# A nanobody against a helical face of a MafI family immunity protein

A lysine projected from a helix of the target, a MafI family immunity protein from Lelliottia aquatilis, and formed hydrogen bonds with the backbone of the starting nanobody's CDR1 loop. Nearby, CDR2 lay against a mixture of nonpolar and charged residues. All structures and binding outcomes described here were computed, not measured.

Target sequence: MNANYDKIEKKFGELINSLKEIFTQSELNEVIEFIKHNEFGLAFDTTIDIIIEESKIIDKDTFHLITNLCTAMELDLDNTSNKLSHHVH

Starting nanobody: QVQLVESGGGLVQAGGSLRLSCAASGISIIGLTMAWYRQDPGKQRALVARITFVGRTKYDDSVKGRFTISRDNAKNTVHLQMNSLKPEDTAVYYCNAKNLGTDRNYWGQGTQVTVSS

This is the structural model for those sequences.
């Protein structure tokens, strides 16, 4: 099922803004490049991987932006929530 | 505090070029839509050019082909390259930053561009 690309891109914009203080500029630029090319699946996976691999801690507002994006992209919400369970403060 | 500071305005002859710069402090422009607006006396600000957080651009028809908006996220700056300037381009130009998630707008103080014939 195809997601609305304009809606998904805007939700990524909200997420990028919340991650400014957590991700390095290089990490943000990597995610933004995937978004720019409409590689939303890769952008999402890269975001999750960075949080996990770099031991980032995100607040509840950022977590909700991720789960809202996950739902809008029709991805597995339970899997995403489980992966991030120890990264939300 | 968030500040947007424009520079690069001035007096230039028709056919000339100017490069406007907008330096942001107190906020990272990453994730923001950045824009240049112009204001004529007694009128509301009008969009000249905007660039989204991923770099997609939009221009007012009157400046297409002559003006180029760009962003440099590493330097936290946005630019407007203004070529083939006309007297009609004379205005105060304002930098704008918009957060699409919160609908917050931030504005610079403006820089005067004056194009003489």
């Amino acid at each position: 099922m195809n997601a609305n690309y304009d809606k998904i891109e805007k939700k990524f914009g909200e997420l990028i803004n919340s991650l400014k203080e957590i991700f390095t500029q290089s990490e943000l630029n990597e995610v933004i490049e995937f978004i720019k090319h409409n590689e939303f699946g890769l952008a999402f996976d890269t975001t999750i991987d960075i949080i996990i691999e770099e031991s980032k801690i995100i607040d509840k507002d950022t977590f909700h932006l991720i789960t809202n994006l996950c739902t809008a992209m029709e991805l597995d919400l339970d899997n995403t929530s489980n992966k991030l369970s120890h990264h939300v403060h | 505090q968030v500040q947007l500071v424009e520079s690069g305005g001035g007096l230039v002859q028709a056919g000339g070029s100017l490069r406007l710069s907008c330096a942001a402090s107190g906020i990272s422009i990453i994730g923001l839509t950045m824009a240049w607006y112009r204001q004529d006396p007694g009128k509301q600000r009008a969009l000249v050019a905007r660039i989204t957080f991923v770099g997609r651009t939009k221009y007012d028809d009157s400046v297409k082909g002559r003006f180029t908006i760009s962003r440099d996220n590493a330097k936290n700056t946005v630019h407007l390259q203004m070529n083939s300037l006309k007297p009609e381009d004379t205005a105060v130009y304002y930098c704008n930053a918009k957060n699409l998630g919160t609908d917050r707008n931030y504005w610079g103080q403006g820089t005067q561009v004056t194009v003489s014939s």

Numbering runs sequentially along each chain and follows no antibody scheme. Every substitution was made in the binder, and each candidate was compared with the current lead, initially the starting nanobody.

## Candidate 1: F53Y

F53Y added a hydroxyl to a CDR2 ring that rested against target E9, F12, G13 and I35. Once it was adopted, the nanobody was predicted to bind far more loosely. No reliable pose emerged, and the substitution was dropped. The largely nonpolar patch may have offered the hydroxyl neither room nor a partner.

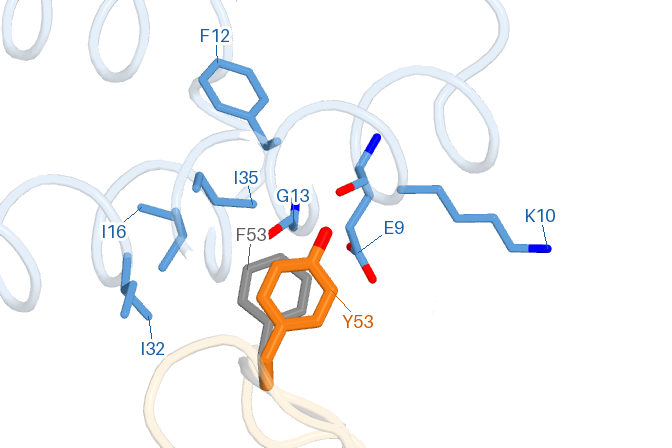
F53Y laid onto the earlier pose near target F12, G13 and I35, with the old side chain gray, the new one orange and target residues blue. In every panel, a dashed line is a polar contact in that particular model; only those that persist from model to model count as bonds in the text.

## Candidate 2: S28R and G31I

In CDR1, S28 and G31 made backbone hydrogen bonds to target K20 and N17, respectively. S28R and G31I, applied together, yielded a much looser predicted binder and were discarded. The complex could not be modelled with confidence. Arginine may have repelled the target lysine, or isoleucine may have crowded a close backbone approach.

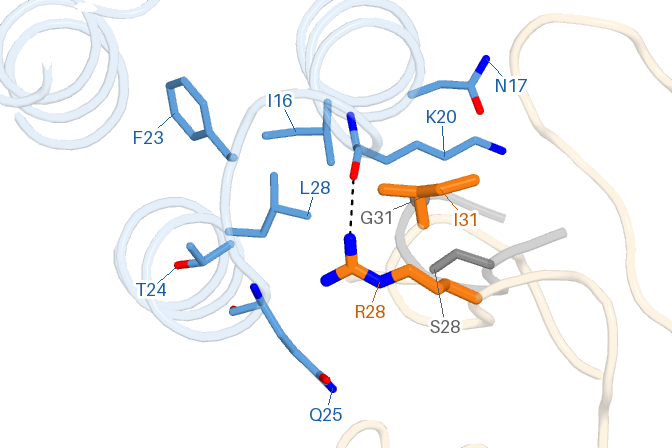
S28R and G31I beside target N17, K20 and Q25.

## Candidate 3: S28D and G31Y

S28D and G31Y placed an acid and an aromatic ring at the same two positions, facing target K20 and N17. Swapped into the current lead, they severely impaired predicted binding, and neither was kept. The pose was uncertain. Aspartate should suit a neighboring lysine, which cast suspicion on the bulky tyrosine, although its effect was not isolated.

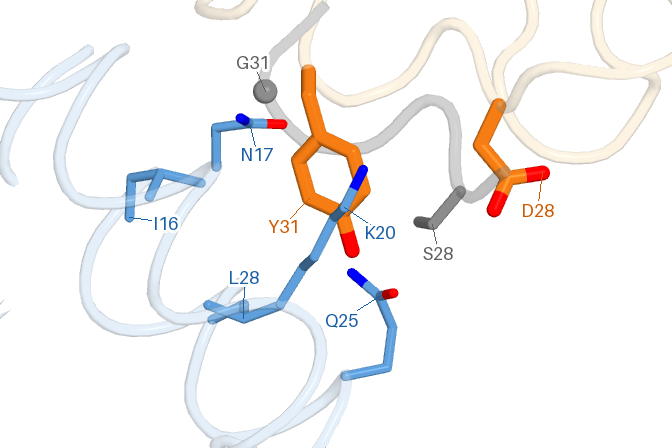
S28D and G31Y beside target N17, K20 and Q25.

## Candidate 4: G101L

G101L gave a side chain to a CDR3 glycine that only grazed target E14. Following this substitution, the target was predicted to be bound far better, and the candidate became the current lead. L101 lay against target E14, N17, S18 and L65. It probably buried surface that glycine had left open, joining the target leucine and the carbon portions of the polar residues around it.

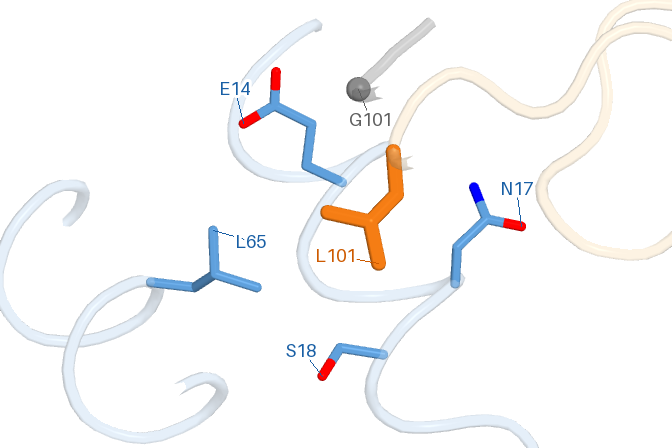
G101L with target E14, N17, S18 and L65.

## Candidate 5: G31L and T52R

G31L replaced the glycine bonded to target N17, while T52R lengthened a CDR2 residue that brushed target E9. With this pair, the nanobody was expected to bind far more loosely, so the lead stood. No dependable pose was found. Crowding at binder position 31 was again plausible, but the arginine could also have been responsible.

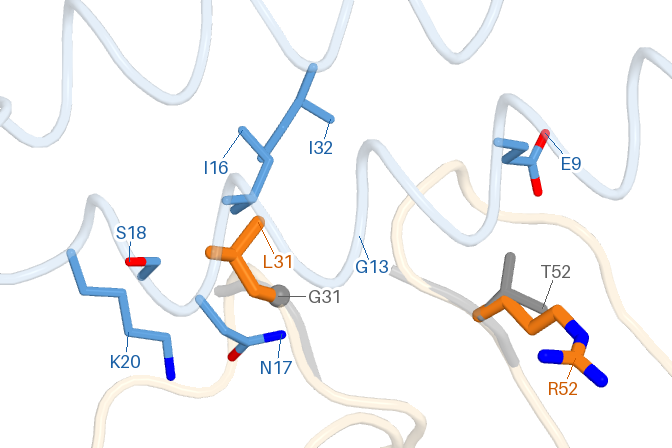
G31L and T52R laid onto the earlier pose near target E9, N17 and K20.

## Candidate 6: V54A and L101E

V54A trimmed a CDR2 valine touching target I35 and K36, and L101E put an acid in place of the leucine against target E14, N17, S18 and L65. Predicted binding suffered greatly, and both were rejected. The binder's placement was unresolved. Lost nonpolar contact at either position, or repulsion from target E14, could have accounted for the decline.

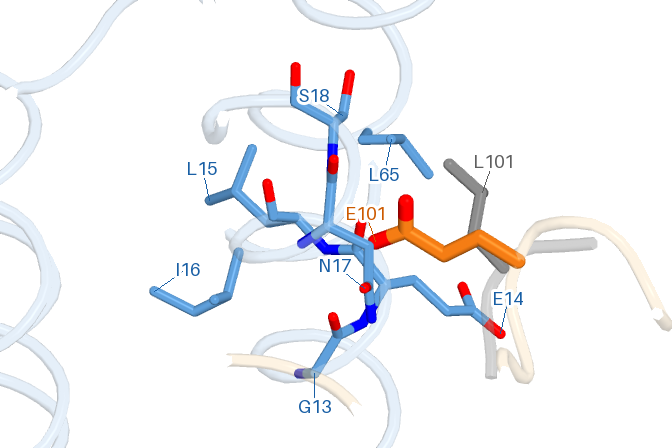
L101E laid onto the earlier pose near target E14, N17, S18 and L65.

## Candidate 7: F53Y

F53Y recurred in the lead carrying L101, where the phenylalanine touched target E9, F12, G13, I32 and I35. With tyrosine in place, the nanobody was again predicted to bind far more loosely, and phenylalanine stayed. No credible pose emerged, suggesting that added contact in CDR3 could not offset a poor fit in CDR2.

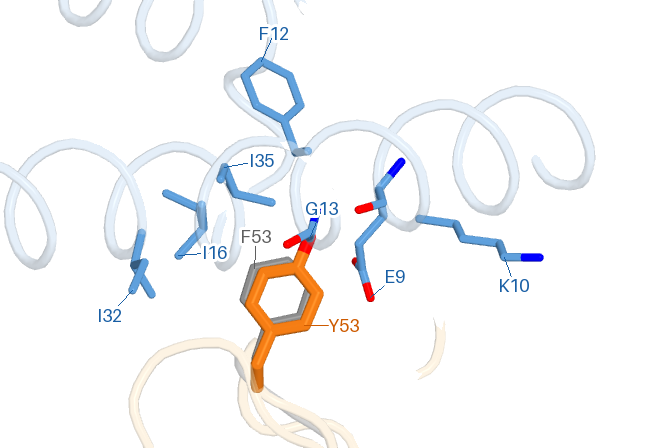
F53Y laid onto the earlier pose among target F12, G13, I32 and I35.

## Candidate 8: N99S

N99S shortened a CDR3 asparagine that leaned on target N17. Applied to the lead, it yielded a far looser binder in the prediction and was set aside. The geometry remained uncertain, but serine, though also polar, may have been too short to meet the target's amide.

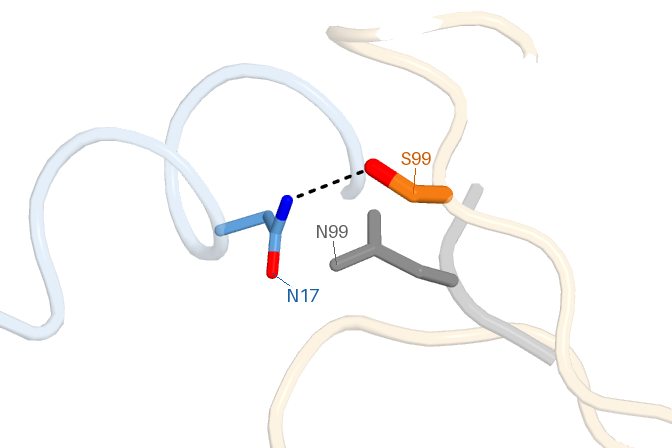
N99S beside target N17.

## Candidate 9: R56Y

R56Y replaced a CDR2 arginine that formed a salt bridge with target E9 and hydrogen bonds with target N38 and the K36 backbone. The exchange sharply impaired computed binding and was not retained.

Tyrosine preserved only the bond to K36. Elsewhere, binder I30 lost its backbone bond to target K20, while binder F53 and L101 lost contact with target I32 and N17, respectively. Removing a charged anchor apparently unsettled the wider interface.

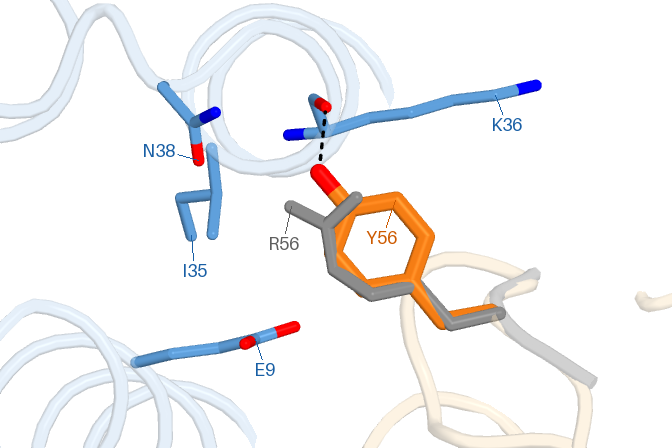
R56Y with target E9, I35, K36 and N38.

## Candidate 10: L32H and F53Y

L32H altered a CDR1 leucine in marginal contact with target N17 and K20, while F53Y altered the ring seated by target F12 and G13. Following both, the target was predicted to be bound far worse than by the current lead, which was kept. No trustworthy pose resulted. Since F53Y had been damaging alone, little could be inferred about histidine.

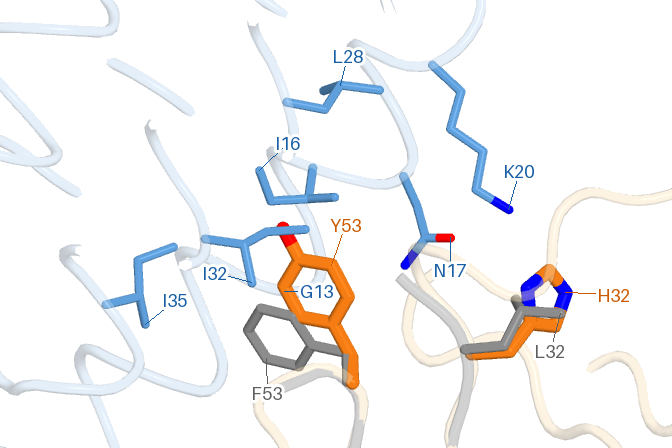
L32H and F53Y laid onto the earlier pose near target G13, N17, K20 and I35.

## Candidate 11: L100I

L100I moved the branch point of a CDR3 side chain that skimmed target G13, E14 and N17. This candidate was expected to bind much more loosely and was discarded. Its pose was unresolved, and leucine's sparse contacts did not explain so large an effect. Branching closer to the backbone may have disturbed the loop.

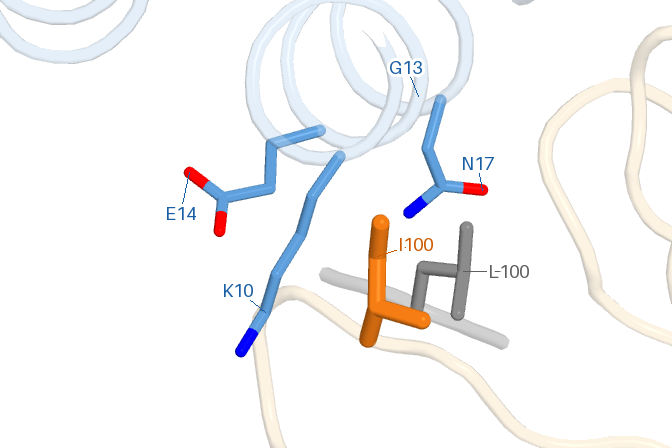
L100I near target K10, G13, E14 and N17.

## Candidate 12: L101P

L101P replaced the leucine covering target E14, N17, S18 and L65. Modelled binding suffered badly, and leucine remained. No convincing complex was obtained. Proline is nonpolar but has less reach and restricts the backbone, and either property could have spoiled the fit.

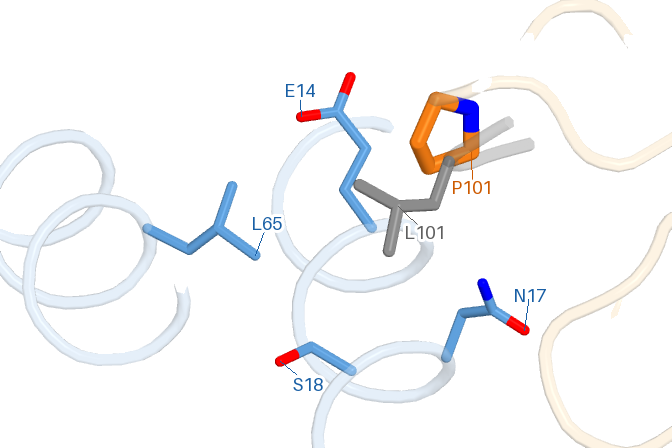
L101P with target E14, N17, S18 and L65.

## Candidate 13: L32D

L32D introduced an acid where the CDR1 leucine had scarcely met target N17 and K20. Once it was adopted, the nanobody was predicted to bind more tightly, and it became the current lead.

D32 formed a salt bridge with target K20. Binder I30 gained contact with target K20 and I32 while losing Q25, and binder N99 gained a hydrogen bond to target N17. Pairing the lysine's charge probably helped seat the surrounding residues.

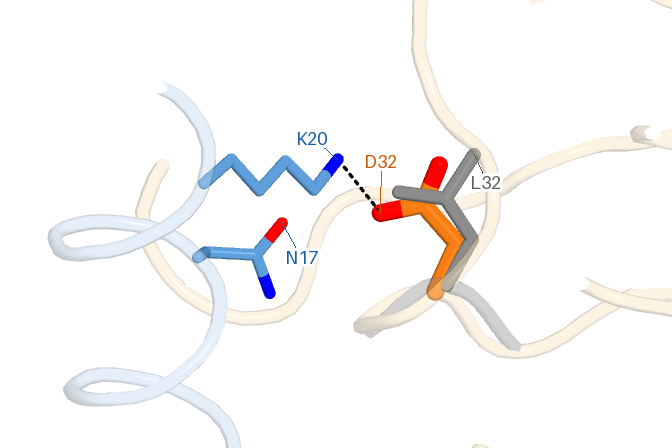
L32D beside target N17 and K20.

## Candidate 14: S28N and K58D

S28N changed the serine with a backbone bond to target K20, and K58D reversed the charge of a CDR2 residue with no lasting target contact. Together they yielded a tighter predicted binder, and both entered the lead.

N28 kept the backbone bond and added a hydrogen bond to target Q25, whereas D58 made no steady contact. The new bond offered one explanation, but a longer-range electrostatic contribution from D58 could not be excluded.

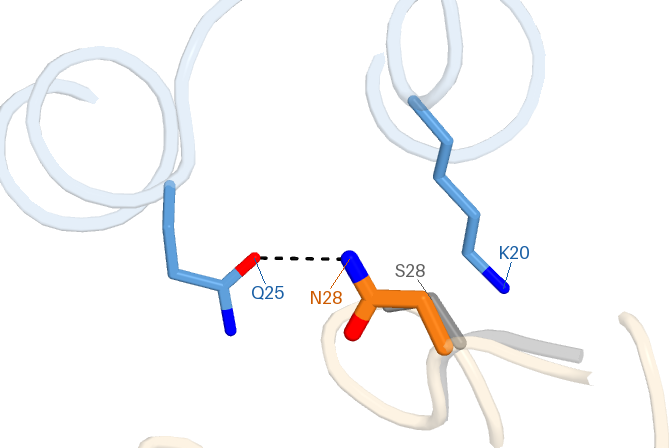
S28N beside target K20 and Q25.

## Candidate 15: L101D

L101D set a short acid where leucine touched target E14, N17, S18 and L65. Swapped into the current lead, it greatly impaired predicted binding and was rejected. D101 retained contact only with target E14. The likely costs were lost nonpolar burial and the proximity of two negative charges.

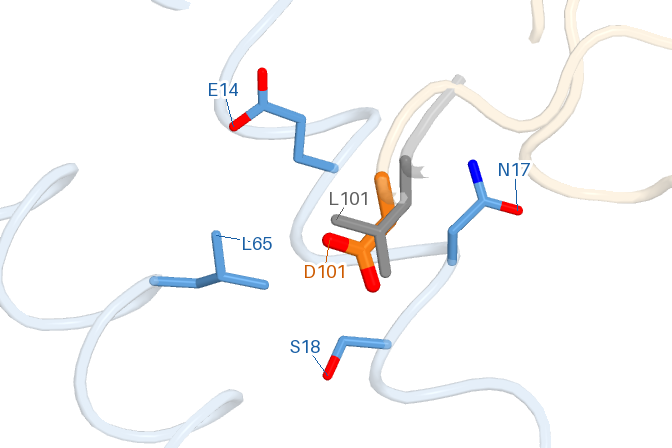
L101D with target E14, N17, S18 and L65.

## Candidate 16: G31S and R56S

G31S enlarged the glycine bonded to target N17, and R56S shortened the arginine engaging target E9 and N38. Following these substitutions, the target was predicted to be bound far worse, leaving the lead unchanged.

S31 touched target I16 and N17 and hydrogen-bonded to N17 and K20, and binder N28 gained packing against that lysine. However, S56 made no stable contact, binder D32 lost its salt bridge, and binder L101 left target S18 and L65. The losses apparently outweighed the gains, though neither substitution could be blamed alone.

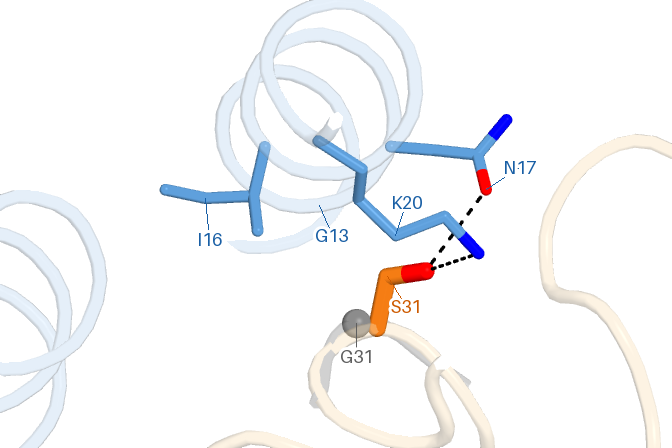
G31S among target G13, I16, N17 and K20.

## Candidate 17: N99P and L101R

N99P replaced the asparagine hydrogen-bonded to target N17, and L101R replaced the leucine against target E14, N17, S18 and L65. This nanobody was computed to bind far more loosely and was not carried forward.

P99 hardly reached target N17, although binder D32 gained a hydrogen bond to it. R101 touched the same residues as leucine had. The lost amide, a constrained loop or the cost of burying a charge could each have contributed.

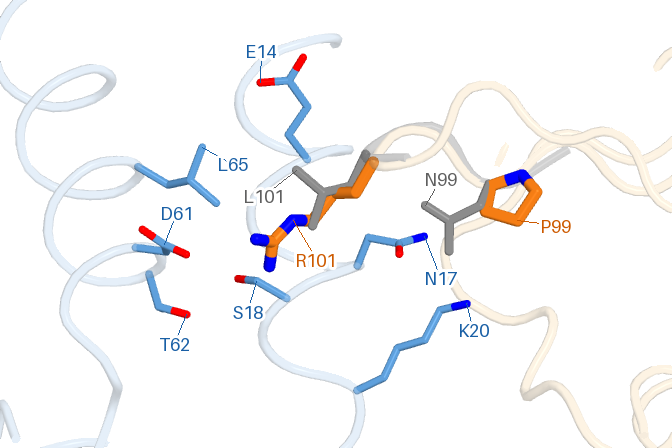
N99P and L101R near target E14, N17, S18 and L65.

## Candidate 18: D32Y and V54N

D32Y removed the acid paired with target K20, and V54N put a polar amide where valine met target I35 and K36. Predicted binding suffered heavily, and the lead was retained. No reliable pose was available, but a broken charge pair and a poorer match to the target isoleucine were both plausible causes.

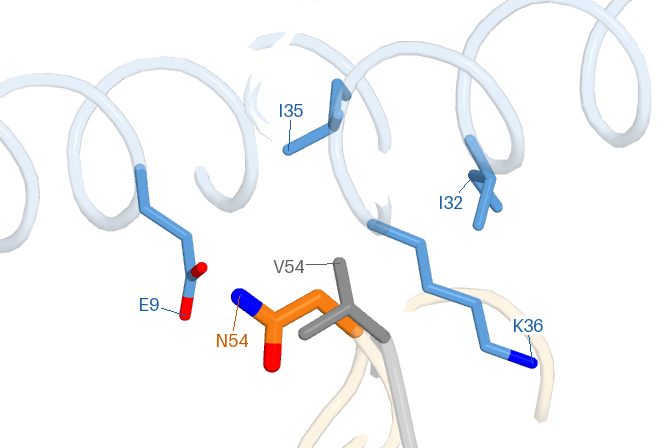
V54N laid onto the earlier pose near target I32, I35 and K36.

## The design with S28N, L32D, K58D and G101L

Candidate 14 was the best overall. It was predicted to bind far better than the starting nanobody, and its interface was modelled with confidence.

Final sequence: QVQLVESGGGLVQAGGSLRLSCAASGINIIGDTMAWYRQDPGKQRALVARITFVGRTDYDDSVKGRFTISRDNAKNTVHLQMNSLKPEDTAVYYCNAKNLLTDRNYWGQGTQVTVSS

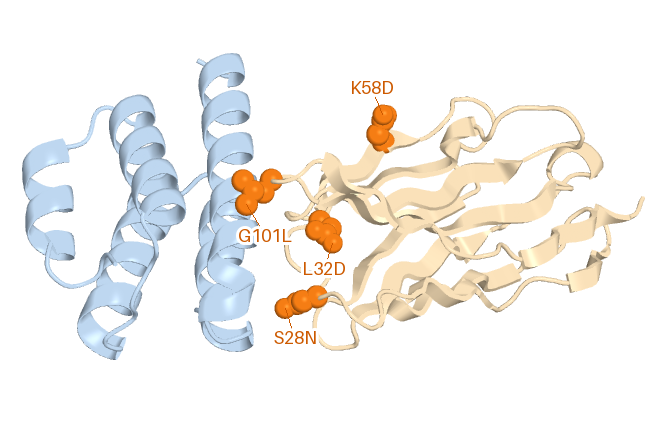
The whole final complex, with the target pale blue, the binder pale orange and side chains that differ from the start as orange spheres.

## What the target asked of a binder

The predictions favored nonpolar packing supported by complementary charges. Binder I30, F53 and V54 covered the surface around target F12, L28, I32 and I35, while leucine at binder position 101 reached target L65 and brought the largest predicted gain. An aspartate at binder position 32 paired with target K20, and an arginine at 56 with target E9. Asparagines at binder positions 99 and 28 hydrogen-bonded to target N17 and Q25, although the benefit of N28 was never separated from that of D58.

The predictions disfavored tyrosine at binder positions 53 and 56, serine at 99, isoleucine at 100, and proline or aspartate at 101. They also supported keeping binder G31 and V54 and avoiding other charges at 101, with less certainty because those substitutions came only in pairs.